Nanobody substitutions against a Roseobacteraceae integral membrane protein

The surface covered by the binder was made mostly of loops, with a few strand residues alongside, and it mixed a tryptophan and prolines with arginines and glutamates. It belonged to an integral membrane protein from Roseobacteraceae. All structures and effects on binding described here came from computational prediction, and none was measured at the bench.

Target sequence: MHRFFWLMLCLLMASGAHEAAAQNNNFAVYFKNECWRRIQTAIHVRDMSGNWVTKGWYILEPGEQAFVATTTNRIFYTYGESIAPINERINWAGTDRHYYIRGSSNTYGFRTRRMDMSNWGTWTERFTCN

Starting nanobody (VHH): QVQLQESGGGLVQPGGSLRLSCAASGFIFSSYSMYWVRQAPEKGLEWVSTISHNGGKTYYKDSVKGRFTVSRDNAKNTLYLQMNSLKPEDAAQYYCATFLRPSSDYTDYRGQGTQVTVSS

Predicted structure:
């Protein structure tokens, strides 16, 4: 009985440590629309294969949150605009990086974003207006 | 015809509570997410809270989280906002709203609103 008890403890400890370490080495990126308008968004991100890709359009209702990417790189780029008449349009844009978004004939200016967090986990990127 | 009618506003002291209602008709209420927006005098619209079509997901602006609770009763076609611990900055006209069309439609449907006044 004493030898079987010790063997079970060793197996459980080894299994737990291995599984925890193997499952959690990434960032899960979510977009959250904190604007009162419907928005359309895109991300430029280094995927789990190491390739930089542009993904979109992600359309978000006011208050909606959606998963958009998994990455190991703390740096990613975002674009957003409100779905509105052009004279009422709100943009979440940058000037330094330009990427095509699926279905577009022109590039969009993306904002540089950095996940300021101590460990792997979930990052929520917020799109706020006023 | 799509109709949204807000009610339950009023005058309350700081720290008080109000429950807003939004009666919906003219569309399949249980198929659409609903949201609350507010507008103070001479200010822009501000998103407050959202609830998914089946009530399974709720979202709040950070400044109201923990004080406000959004809910819906799909059998009664009614949206609610329970507002507790009200502050002067919560004073506004409150509107319930929804989008009924896919991504290309930028016009939401909104009621006439109900006034919330918070005064010491």
């Amino acid at each position: 009985m004493h030898r079987f008890f010790w063997l079970m403890l060793c197996l459980l400890m080894a299994s737990g440590a291995h599984e925890a370490a193997a499952q959690n080495n990434n960032f899960a990126v979510y977009f959250k629309n904190e604007c009162w308008r419907r928005i359309q968004t895109a991300i430029h991100v280094r995927d789990m294969s190491g390739n930089w890709v542009t993904k979109g359009w992600y359309i978000l209702e006011p208050g909606e949150q959606a998963f958009v990417a998994t990455t190991t790189n703390r740096i990613f780029y975002t674009y957003g605009e409100s779905i509105a008449p052009i004279n009422e349009r709100i943009n979440w844009a940058g000037t330094d990086r330009h990427y095509y978004i699926r279905g577009s004939s022109n590039t969009y200016g993306f904002r540089t974003r950095r996940m300021d967090m101590s460990n792997w986990g979930t990052w929520t990127e917020r799109f706020t207006c006023n | 015809q799509v109709q949204l009618q807000e009610s339950g506003g009023g005058l309350v002291q700081p720290g008080g509570s109000l429950r807003l209602s939004c009666a919906a008709s003219g569309f399949i209420f249980s198929s659409y997410s609903m949201y609350w927006v507010r507008q103070a005098p001479e200010k822009g619209l501000e998103w407050v809270s959202t609830i998914s079509h089946n009530g399974g997901k709720t979202y709040y602006k950070d400044s109201v989280k923990g004080r406000f609770t959004v809910s819906r009763d799909n059998a009664k076609n009614t949206l609610y906002l329970q507002m507790n611990s009200l502050k002067p900055e919560d004073a506004a006209q409150y509107y319930c709203a929804t989008f009924l069309r896919p991504s290309s439609d930028y016009t939401d449907y909104r009621g006439q609103g109900t006034q919330v006044t918070v005064s010491s």

Numbering runs sequentially along each chain, without an antibody scheme, and residues are the binder's unless marked as the target's. In the starting model, framework residues Val37, Leu45 and Trp47 gathered around target Trp36. Tyr35 and Thr50 met target Pro62, Tyr59 lay over target Gly63 and Glu64, and Tyr106 rested along target Ile83, Ala84 and Pro85.

The first variant, Phe99→His/Pro102→Ile in CDR3, scored above the start and became the working design. Phe99 had leaned on target Arg38 and Pro62. Histidine kept the arginine contact and reached target Ile83, making a backbone hydrogen bond that a phenyl ring cannot offer. Ile102 found no lasting partner. Asp108 gained a salt bridge to target Arg37 while Tyr106 lost some packing, so the gain could not be assigned to one change.

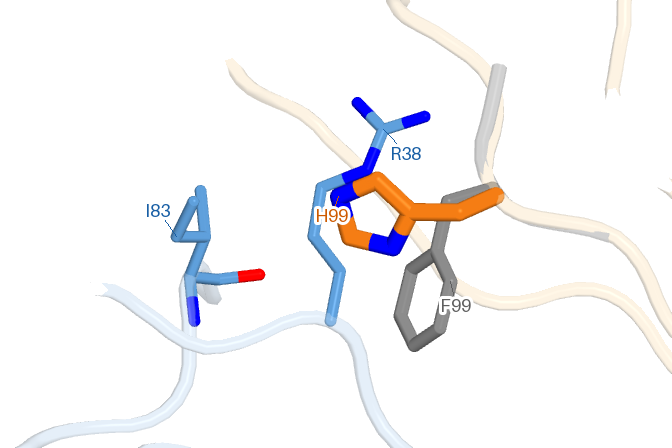
Phe99→His beside target Arg38 and Ile83, with the old side chain gray (overlaid on the new pose), the new one orange and target residues blue. In every panel, a dashed line is a polar contact in that particular model; the description keeps to bonds found in a majority of the models.

Thr107→Ile/Asp108→Glu, also in CDR3, was predicted to be very damaging. Neither residue at 107 engaged the target steadily. Asp108 had both lain against target Trp36 and paired with target Arg37, whereas glutamate only grazed the tryptophan. With the charge unchanged, the extra methylene may have put the carboxylate out of register.

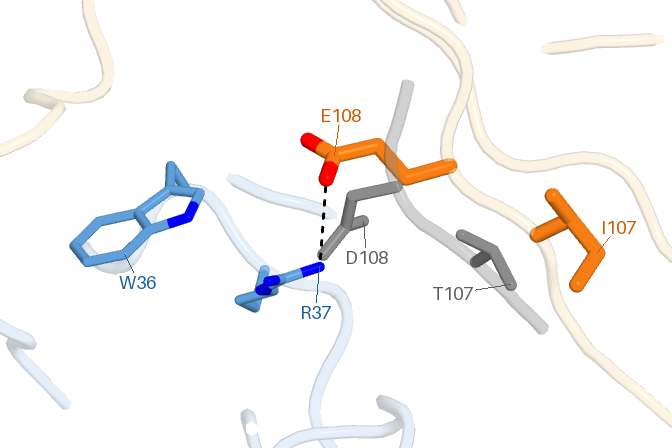
Thr107→Ile/Asp108→Glu with target Trp36 and Arg37.

Tyr32→Asn/Tyr35→Val in CDR1 was favored by the calculation, and both substitutions were carried forward. Position 32 had no stable contact before or after. Valine still touched target Pro62 but gave up the tyrosine's hydrogen bond to target Glu61. Ser33 took over that partner, and Ala97 came against target Trp36, suggesting that the smaller side chain let its neighbors settle closer.

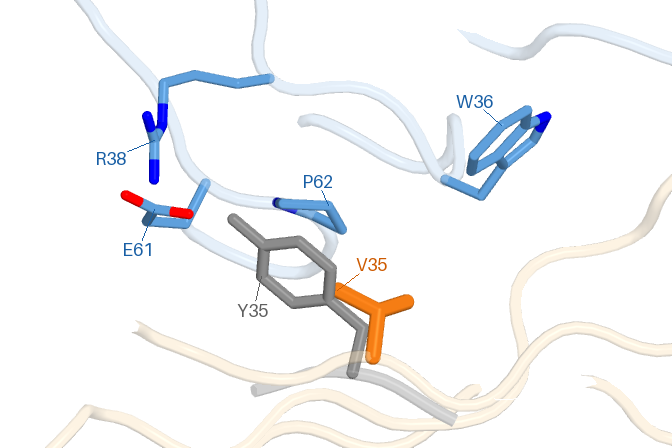
Tyr35→Val with target Trp36, Arg38, Glu61 and Pro62.

Ser33→Pro/Tyr59→Leu was predicted to be harmless, scoring about level with the working design, and was not adopted. Proline lost the hydrogen bond to target Glu61, while leucine, in CDR2, still covered target Gly63 and Glu64. A new salt bridge from Lys57 to target Glu64 may have offset the loss.

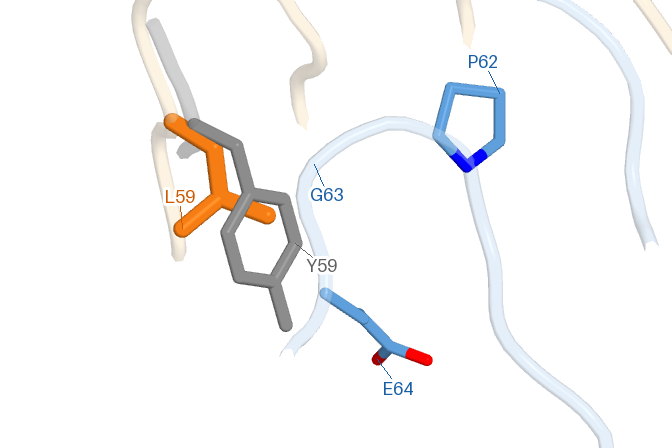
Tyr59→Leu with target Pro62, Gly63 and Glu64.

Thr50→Met/Ala97→Tyr scored far below the working design. In CDR2, Thr50 had hydrogen-bonded to the backbone of target Pro62; methionine, lacking a hydroxyl, lay against target Glu61 instead. Tyr97 in CDR3 still touched target Trp36, but Val37 and Asp108 no longer did, as though the large ring had crowded them out.

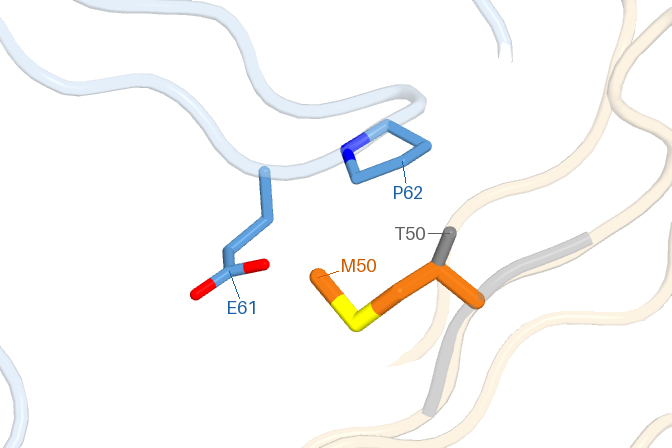
Thr50→Met with target Glu61 and Pro62, the old binder overlaid on the new pose.

Thr50→Lys/Tyr59→His was strongly disfavored. It replaced both the threonine bonded to target Pro62 and the tyrosine covering target Gly63 and Glu64. The binder could not be placed reliably, so there were no new contacts to interpret.

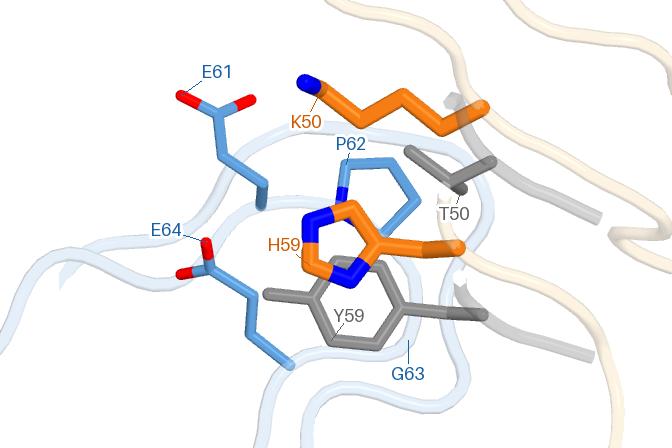
Thr50→Lys/Tyr59→His with target Glu61, Pro62, Gly63 and Glu64.

Ser33→Asp/Tyr59→Lys was predicted to bind much worse. Aspartate lost the serine's bond to target Glu61, plausibly because two carboxylates repel. Lysine might have been expected to pair with target Glu64, yet it kept only the contact with target Gly63.

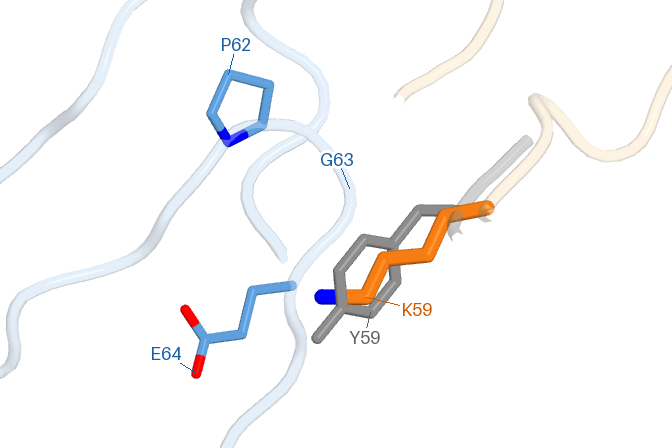
Tyr59→Lys with target Pro62, Gly63 and Glu64.

Tyr59→Ser/His99→Val was predicted to be very harmful. In the working design as then modelled, His99 lay against target Arg37 and Arg38 and bonded to the backbone of target Trp36, while Tyr59 covered target Gly63 and Glu64. Removing both rings may have cost too much surface, but no trustworthy pose emerged to confirm that.

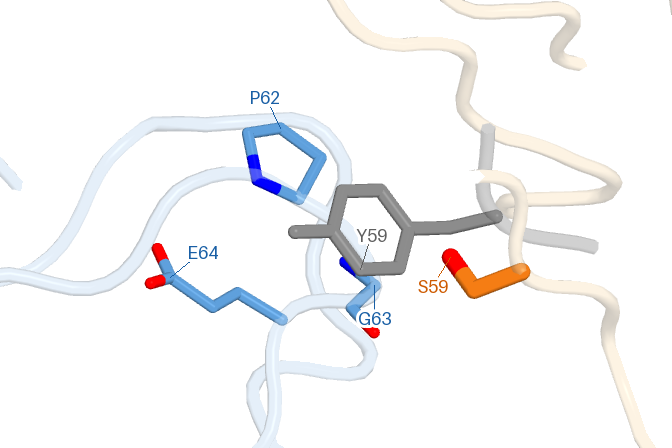
Tyr59→Ser with target Pro62, Gly63 and Glu64.

Ser33→Gly/Tyr59→Phe scored below the working design. Phenylalanine preserved the tyrosine's packing, but glycine could not replace the serine's bond to target Glu61, and His99 slipped off target Arg38. The lost bond may have mattered more here than with proline because no new salt bridge appeared.

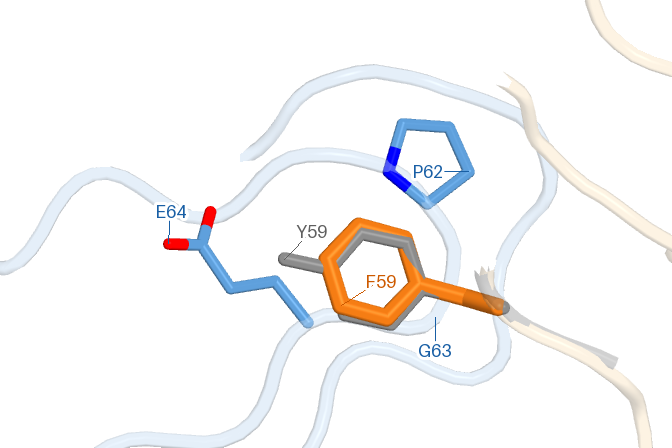
Tyr59→Phe with target Pro62, Gly63 and Glu64.

The calculation disfavored His99→Phe/Asp108→Asn. Phenylalanine held on to target Arg38 but lost the histidine's backbone hydrogen bond and its contact with target Arg37. Asparagine stayed against target Trp36 but, being neutral, formed no salt bridge. Similar shapes apparently did not make up for the missing polar interactions.

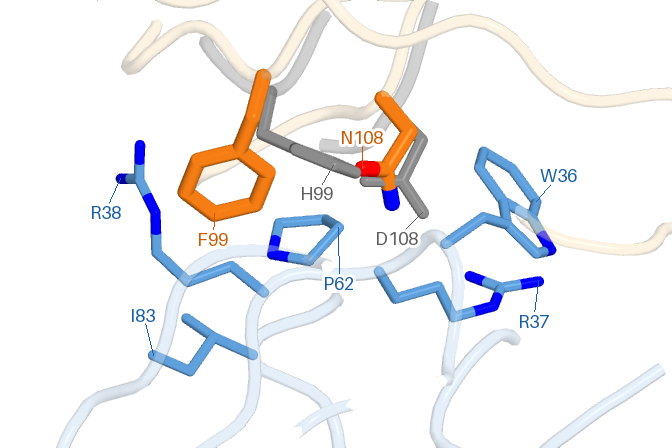
His99→Phe/Asp108→Asn with target Trp36, Arg37, Arg38, Pro62 and Ile83.

His99→Pro, made alone, was predicted to bind worse. Proline merely brushed target Arg38, losing the histidine's packing and hydrogen bond, and Ala97 came away from target Trp36. Tyr106 gained packing and a hydrogen bond with target Arg38, seemingly too little to compensate.

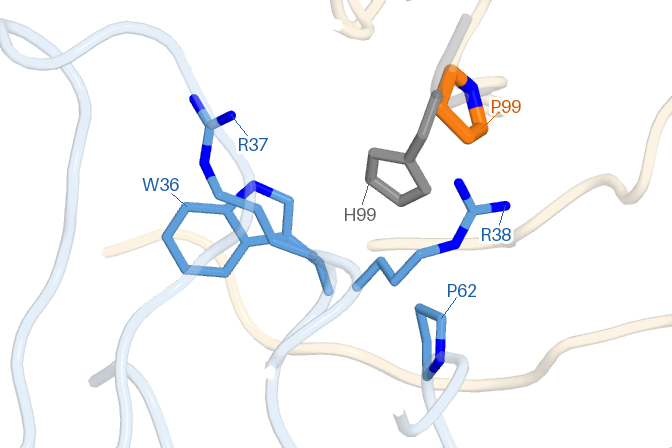
His99→Pro with target Trp36, Arg37, Arg38 and Pro62.

Asp108→Tyr on its own scored far below the working design. The ring still met target Trp36, but the salt bridge to target Arg37 vanished, and Val37 and Ala97 both lost the tryptophan. Missing charge and added bulk probably each contributed.

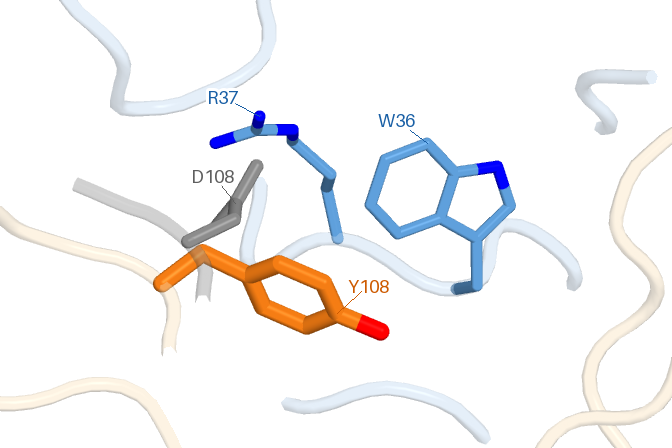
Asp108→Tyr with target Trp36 and Arg37.

Thr107→Gly was predicted to be helpful and entered the working design. Threonine had only skimmed target Pro85 and Glu88, and glycine scarcely reached target Ile83. The gains lay next door: Tyr106 recovered its packing on target Ala84 and Pro85, and Asp108 settled against target Arg37. Glycine's backbone freedom may have let CDR3 seat both neighbors.

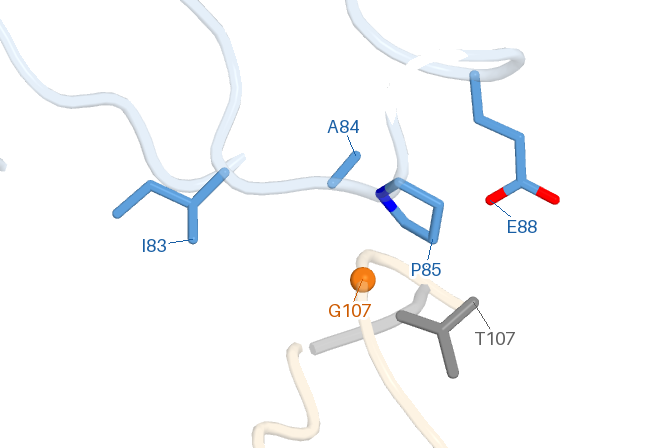
Thr107→Gly with target Ile83, Ala84, Pro85 and Glu88.

Val35→Phe/Tyr106→Leu was predicted to be severely damaging. Leucine retained target Ile83 but not target Ala84 or Pro85. Phe35 still met target Pro62, yet Ser33 and Ala97 lost the contacts they had gained when valine arrived. Either bulk at 35 or reduced coverage at 106 could have been responsible.

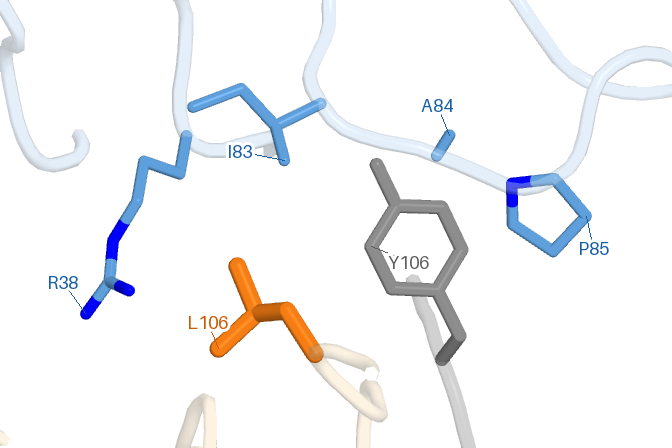
Tyr106→Leu with target Arg38, Ile83, Ala84 and Pro85.

Tyr106→Phe/Gly107→Leu was disfavored. Phe106 kept only target Ile83, Leu107 took over target Pro85, and Asp108 lost its packing against target Arg37. This undid the contacts gained with glycine, although the missing tyrosine hydroxyl may also have counted.

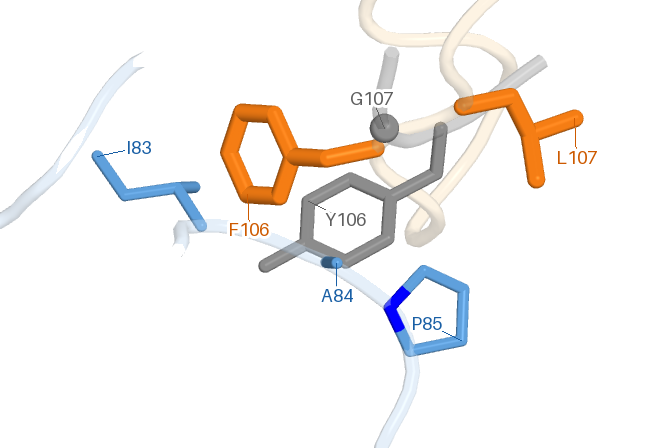
Tyr106→Phe/Gly107→Leu with target Ile83, Ala84 and Pro85.

Val35→Tyr/Tyr106→Arg was predicted to bind worse. Tyr35 regained its hydrogen bond to target Glu61 and stayed on target Pro62. Arg106 kept target Ile83 but lost the rest of that loop and brought a positive charge close to target Arg38, a likely source of repulsion.

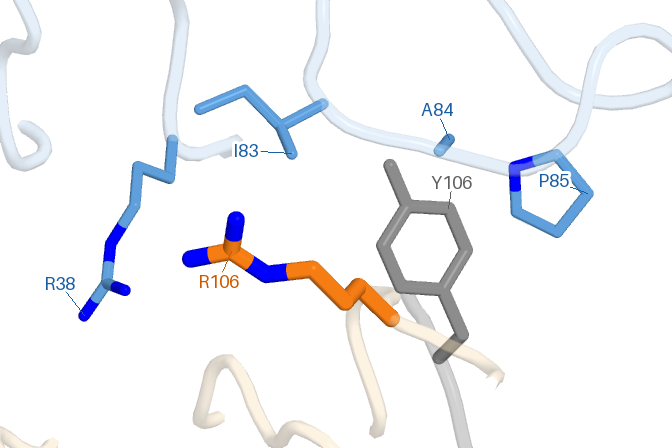
Tyr106→Arg with target Arg38, Ile83, Ala84 and Pro85.

The best design overall carried Tyr32→Asn/Tyr35→Val/Phe99→His/Pro102→Ile/Thr107→Gly. It scored far above the start, and its interface was modelled with confidence.

Final sequence: QVQLQESGGGLVQPGGSLRLSCAASGFIFSSNSMVWVRQAPEKGLEWVSTISHNGGKTYYKDSVKGRFTVSRDNAKNTLYLQMNSLKPEDAAQYYCATHLRISSDYGDYRGQGTQVTVSS

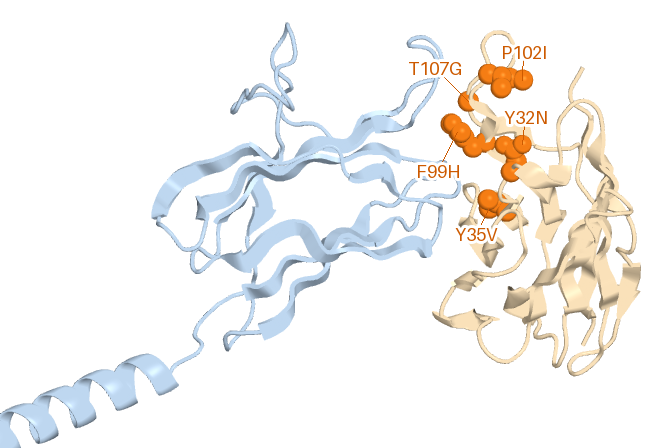
The final complex, with the target pale blue, the binder pale orange and side chains that differ from the start as orange spheres.

Taken together, the predictions favored a binder that enclosed target Trp36 with hydrophobic Val37, Leu45 and Trp47 and a small Ala97. Beside them, the target's Arg37 and Arg38 were best served by a short acid, Asp108, and a ring able to hydrogen-bond, His99. Around target Glu61 and Pro62, the preferred set was a compact Val35 with hydroxyls at Ser33 and Thr50, while tyrosine or possibly leucine at 59 covered target Gly63 and Glu64. Tyr106, with a flexible Gly107 next to it, spanned target Ile83 to Pro85.

The calculation disfavored tyrosine at 108 and proline at 99 as single substitutions. Less certainly, because they came in pairs, it also argued against a longer or neutral residue at 108, large rings at 35 or 97, long side chains at 50, an acid at 33, small polar or basic residues at 59, and a positive charge at 106.